A lone tyrosine stood among the valines and leucines of the strands that formed the binding site on the target, a PqqD family peptide modification chaperone from Rathayibacter. The binder was a nanobody. All structures and binding effects described here were computed and remain to be tested by experiment.

Target sequence: MWQYSGDVAFVESAESVYCLSLIDPQGRVVLLEGSGAEIWRALPERSTEDVIARMESIVGTDVHGLQNAVSVFVEHLHALGFIVEV

Starting nanobody: QVQLQESGGGSVQAGGSLTLSCAASGYTFDELFMGWFRQAPGKENEGVAAITPDGDRTTYADSVKGRFTISRDNAKDTVYLRMNSLKPEDTAIYYCASYPVRRRARFDDTYWGQGTQVTVSS

Numbering was sequential along each chain rather than by an antibody scheme. Each step made substitutions in the reference, meaning the best nanobody so far.

## Step 1

Arg103Ile and Phe107Met altered CDR3, where the arginine grazed target Tyr18 and the phenylalanine rested on target Val29. The variant scored below the reference. It had no reliable pose, leaving the cause unclear.

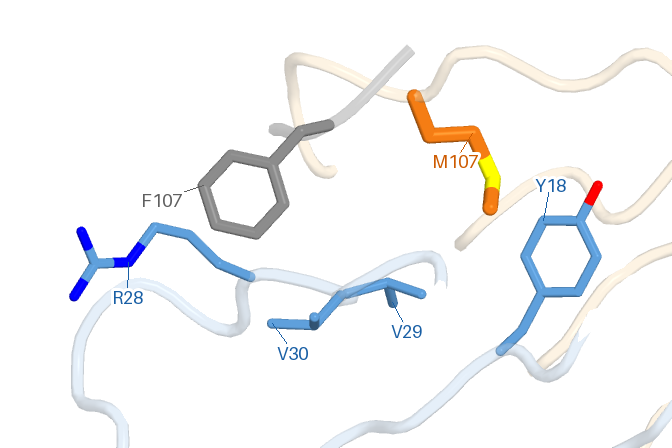
Phe107Met overlaid on the earlier pose, with the old side chain gray, the new one orange and target Tyr18 and Arg28 to Val30 blue. The close-ups each come from a single predicted structure, whose polar contacts are dashed; some don't hold up in repeat predictions, and the text doesn't count them.

## Step 2

Thr28Asp changed a CDR1 residue without lasting target contact, and Tyr99Gly removed a CDR3 ring lying against target Tyr18 and Val29. The pair underperformed in silico. No dependable complex emerged, possibly because glycine loosened the base of the loop.

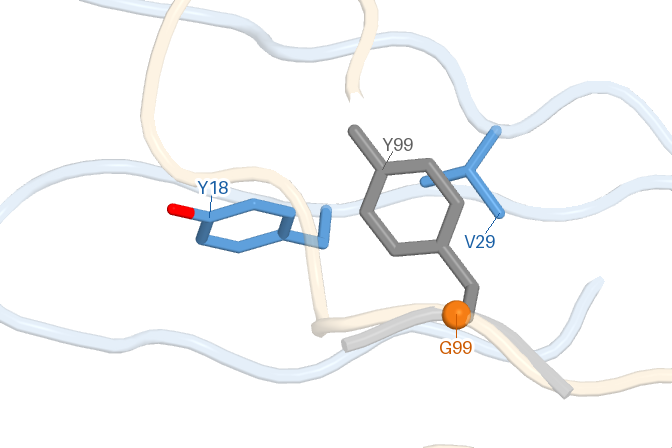
Tyr99Gly overlaid on the earlier pose, beside target Tyr18 and Val29.

## Step 3

In CDR3, Val101Ile enlarged a residue touching target Val11 and Tyr18, while Thr110Ile replaced one hydrogen-bonded to the backbone of target Gly27. Predicted binding was far weaker. The pose was uncertain, and either crowding or loss of the threonine hydroxyl could have contributed.

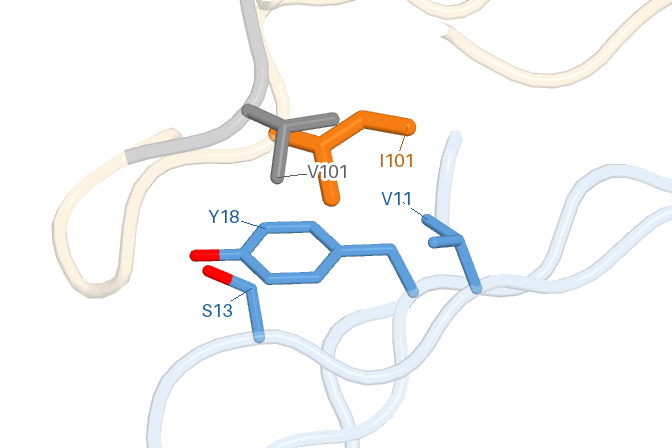
Val101Ile overlaid on the earlier pose, near target Val11, Ser13 and Tyr18.

## Step 4

Arg57Trp replaced a CDR2 contact with target Phe10, and Thr110His replaced the partner of target Gly27. This design scored below the reference and could not be placed reliably. Either new ring may have been difficult to accommodate.

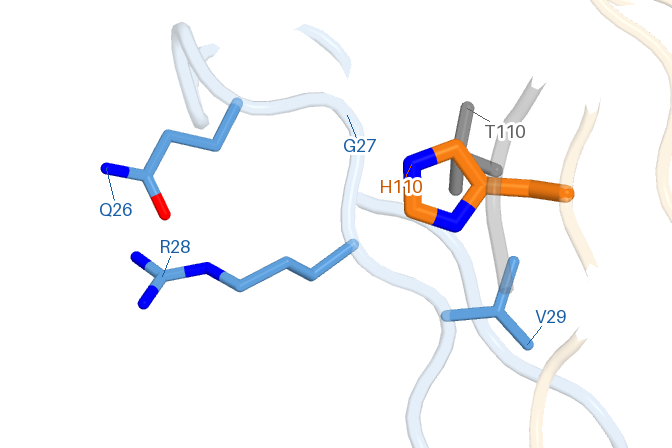
Thr110His beside target Gln26 to Val29.

## Step 5

Tyr99Leu and Arg103Leu changed two CDR3 neighbours of target Tyr18, the first also touching target Val29. The modelled interface deteriorated. Without a trustworthy pose, neither substitution could be singled out.

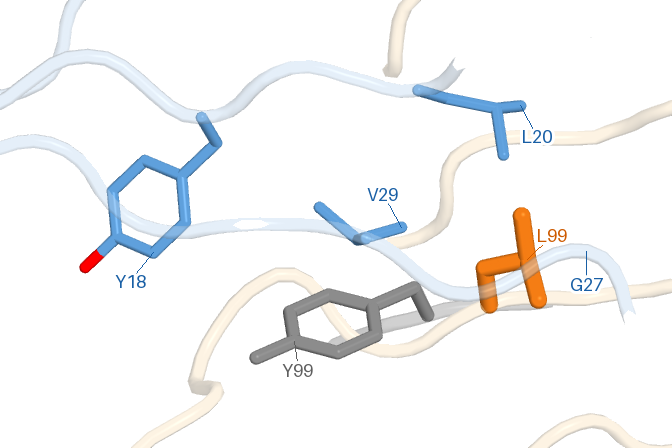
Tyr99Leu among target Tyr18, Leu20, Gly27 and Val29.

## Step 6

Tyr99Ala alone cut the side chain facing target Tyr18 and Val29 back to a methyl group. It outperformed the starting design in silico and became the reference. Ala99 still touched Val29, while binder Phe33, Arg57 and Thr110 gained packing against target Val29, Ala9 and Gly27, respectively. Removing the ring probably let its neighbours settle closer. The earlier glycine and leucine were also smaller than tyrosine, but differed from alanine in flexibility or bulk, and each came with a second substitution.

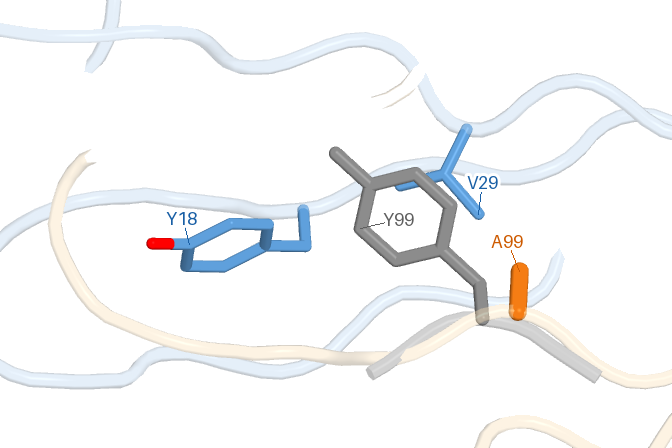
Tyr99Ala facing target Tyr18 and Val29.

## Step 7

Thr59His changed a CDR2 residue that lay against target Asp7, Val8, Ala9 and Leu22 and hydrogen-bonded to the Gly6 backbone. The variant scored far below the reference, with no settled pose. This close-fitting site likely suited a small hydroxyl-bearing side chain better than an imidazole.

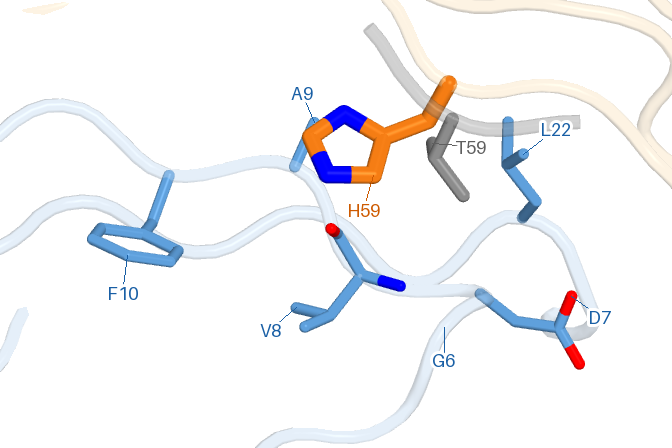
Thr59His with target Gly6 to Phe10 and Leu22.

## Step 8

Thr110Phe replaced the CDR3 threonine that both touched target Gly27 and hydrogen-bonded to its backbone. The nanobody was predicted to bind much more weakly, and its placement became uncertain. Phenylalanine has no hydroxyl to offer and was probably too large beside the target loop.

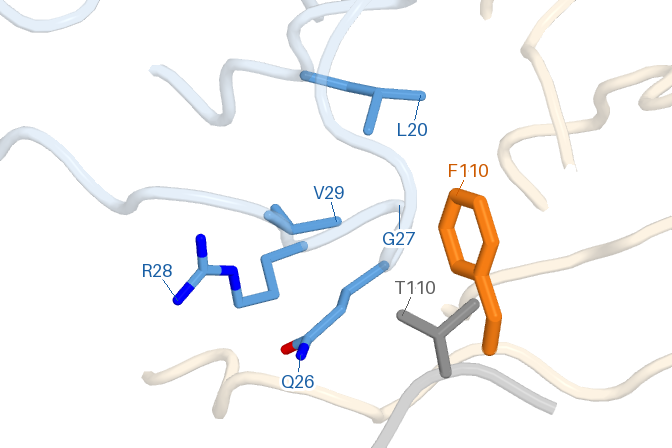
Thr110Phe near target Leu20 and Gln26 to Val29.

## Step 9

Arg102Val removed a charged CDR3 side chain that only brushed target Tyr18. It underperformed in silico. Valine brushed the same residue, so the contacts did not explain the loss.

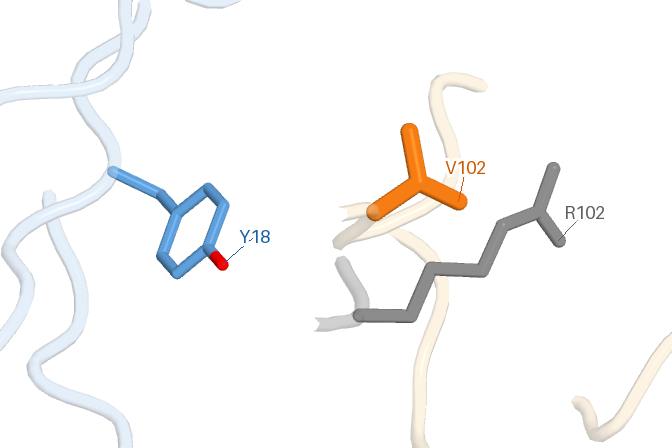
Arg102Val beside target Tyr18.

## Step 10

Thr52Ile altered a CDR2 residue skimming target Ala9, Phe10 and Val11, and Val101Arg replaced the CDR3 contact with target Val11 and Tyr18. The modelled interface deteriorated sharply, leaving no credible pose. A long, charged arginine may have been a poor match for that hydrophobic patch, although its effect was not isolated.

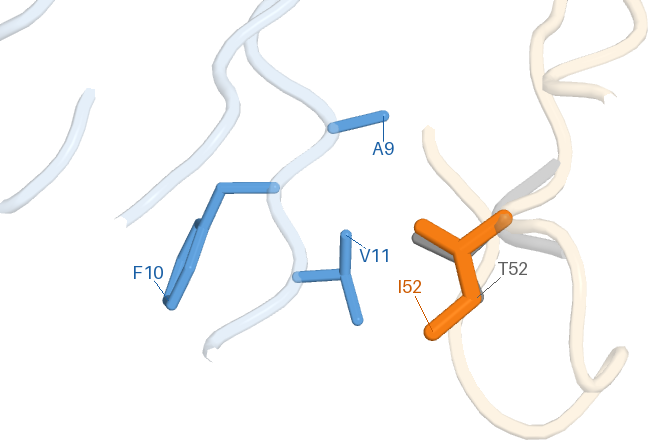
Thr52Ile alongside target Ala9, Phe10 and Val11.

## Step 11

Asp54Thr in CDR2 and Ala105Arg in CDR3 changed residues with no persistent target contact. The variant scored about level with the reference and was not retained. Neither new residue engaged the target, which plausibly explained the tolerance of altered charge.

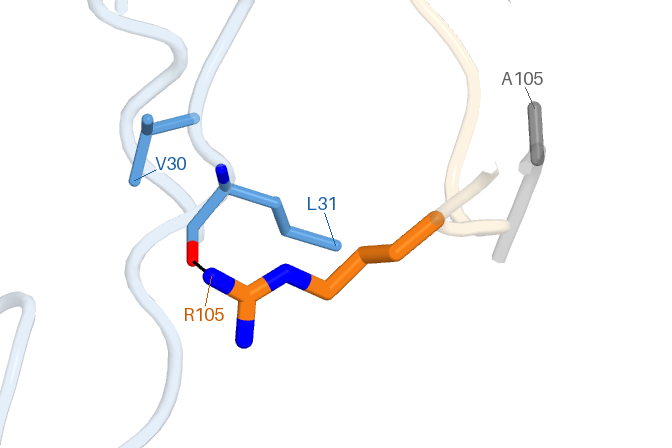
Ala105Arg near target Val30 and Leu31, with the old binder overlaid on the new pose.

## Step 12

Thr52Ile, at the fringe of target Ala9 to Val11, was now paired with Pro100Gly at a CDR3 position lacking steady contact. The design outperformed the reference in silico, and both substitutions were carried forward. Ile52 only grazed target Phe10 and Val11, and framework Asn45 gained packing against target Pro25. Binder Arg57 and Ala99 lost their packing with target Ala9 and Val29, respectively, and Thr59 lost its bond to target Gly6.

These contacts did not readily explain the gain, though glycine may have let CDR3 relax. The result also pointed to Val101Arg as the likelier liability in step 10.

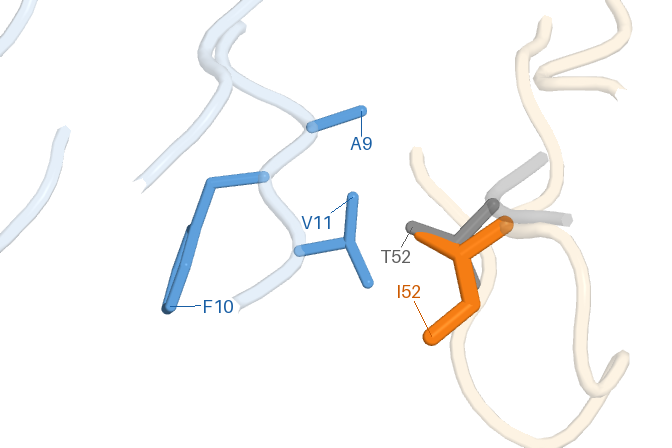
Thr52Ile with target Ala9, Phe10 and Val11.

## Step 13

In CDR3, Phe107Ile replaced a ring then resting on target Val29 and Leu31, and Asp109Gln neutralised a residue without stable contact. The variant was predicted to bind more tightly and became the reference. Ile107 met target Tyr18 and Val29, while Gln109 stayed off the interface. A better fit of the branched side chain or less negative charge near an acidic target could have helped.

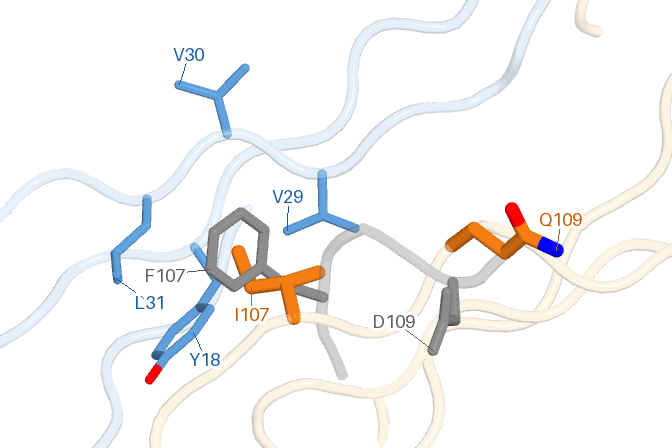
Phe107Ile and Asp109Gln with target Tyr18 and Val29 to Leu31.

## Step 14

Asp54Ser, at a CDR2 position without steady contact, accompanied Thr110Phe at the hydrogen bond to target Gly27. The pair scored far below the reference and gave no reliable pose. Step 8 suggested that the phenylalanine was enough to account for this.

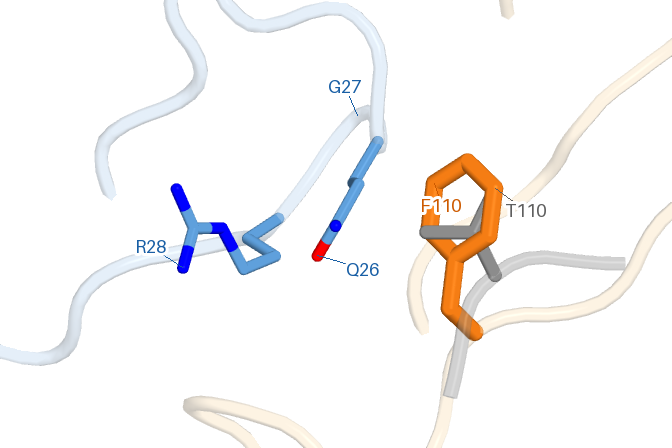
Thr110Phe beside target Gln26, Gly27 and Arg28.

## Step 15

Pro53Val changed a CDR2 residue lightly touching target Val11, and Asp108Ser changed a CDR3 residue with no regular partner. The modelled interface improved, and both were kept. Ser108 lay against target Val29 and hydrogen-bonded to its backbone. Val53 made no lasting contact, but neighbouring Ile52 now packed against target Val11. A small, neutral serine may have approached the backbone more easily than aspartate, although either substitution could have supplied the gain.

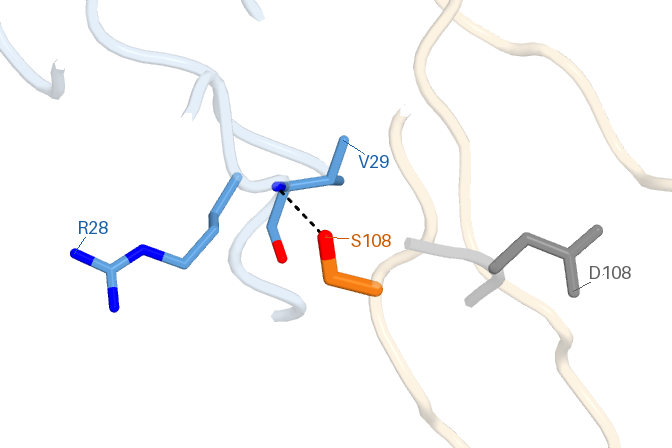
Asp108Ser near target Arg28 and Val29, with the old binder overlaid on the new pose.

## Step 16

Ala50His enlarged a CDR2 residue just reaching target Ala9 and Leu22, while Gly100Val added a side chain where CDR3 skimmed target Val29. The design underperformed by a wide margin in silico. His50 met target Leu20 and Leu22, and binder Leu32 reached target Val11, but Val100 had no stable contact. Binder Thr59 lost target Val8 and Ala9, and Ser108 lost its backbone bond. The added bulk appeared to displace more useful interactions than it created.

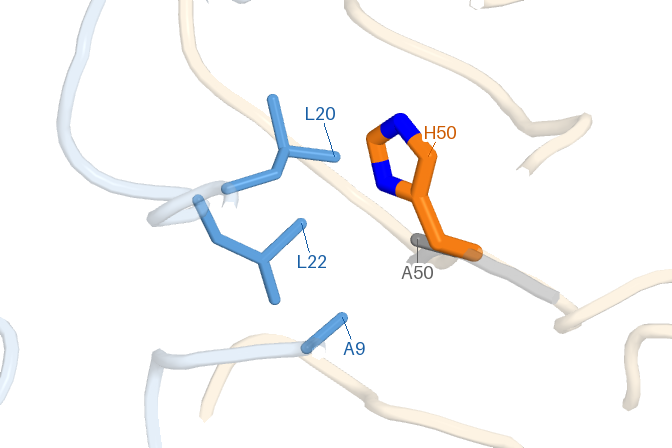
Ala50His among target Ala9, Leu20 and Leu22.

## Step 17

Phe33Tyr added a hydroxyl to the CDR1 ring surrounded by target Ala9, Phe10, Val11, Tyr18, Leu20 and Val29. Val101Ser replaced a CDR3 contact with target Tyr18 and Val29. Binding was predicted to be far weaker, and no pose was well defined. Both substitutions brought polar groups to a hydrophobic surface, where burying them was probably costly.

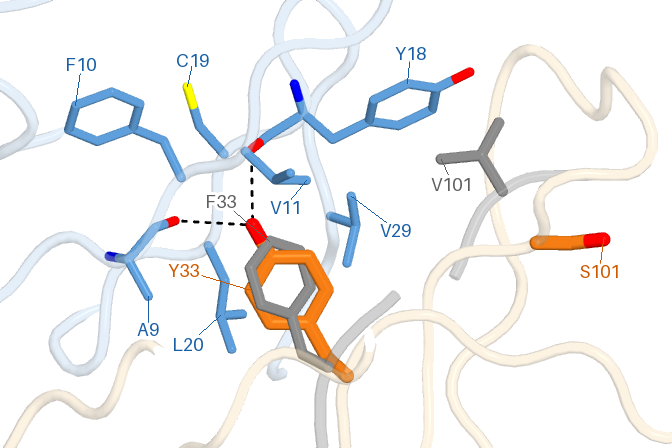
Phe33Tyr and Val101Ser with target Ala9 to Val11, Tyr18 to Leu20 and Val29.

## The resulting design

The best design came from step 15 and scored far above the start. It carried Thr52Ile, Pro53Val, Tyr99Ala, Pro100Gly, Phe107Ile, Asp108Ser and Asp109Gln.

Final nanobody: QVQLQESGGGSVQAGGSLTLSCAASGYTFDELFMGWFRQAPGKENEGVAAIIVDGDRTTYADSVKGRFTISRDNAKDTVYLRMNSLKPEDTAIYYCASAGVRRRARISQTYWGQGTQVTVSS

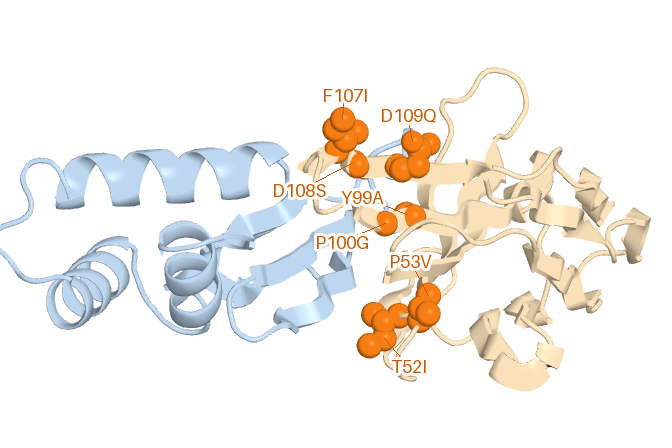
The final complex, with the target pale blue, the binder pale orange and the substituted side chains as orange spheres.

## What the predictions favored

In the confidently modelled final interface, binder Phe33 covered the target's hydrophobic strand surface, supported by Leu32, Ile52 and Val101. Around it, binder Asn45, Gly47, Arg57, Ser108 and Thr110 hydrogen-bonded to the target backbone at Pro25, Leu22, Phe10, Val29 and Gly27, respectively. Framework Phe37, Glu44 and Trp112 lined the target loop from Pro25 to Gly27, and binder Arg106 formed a salt bridge with target Glu33.

The predictions thus favored a binder with phenylalanine at 33, valine at 101, alanine at 99 and small hydroxyl-bearing residues at 59, 108 and 110. Single substitutions argued against rings at 59, 99 and 110 and against valine at 102. Paired substitutions suggested, less certainly, avoiding added bulk at 50 and 100 and polar or charged groups at 33 and 101.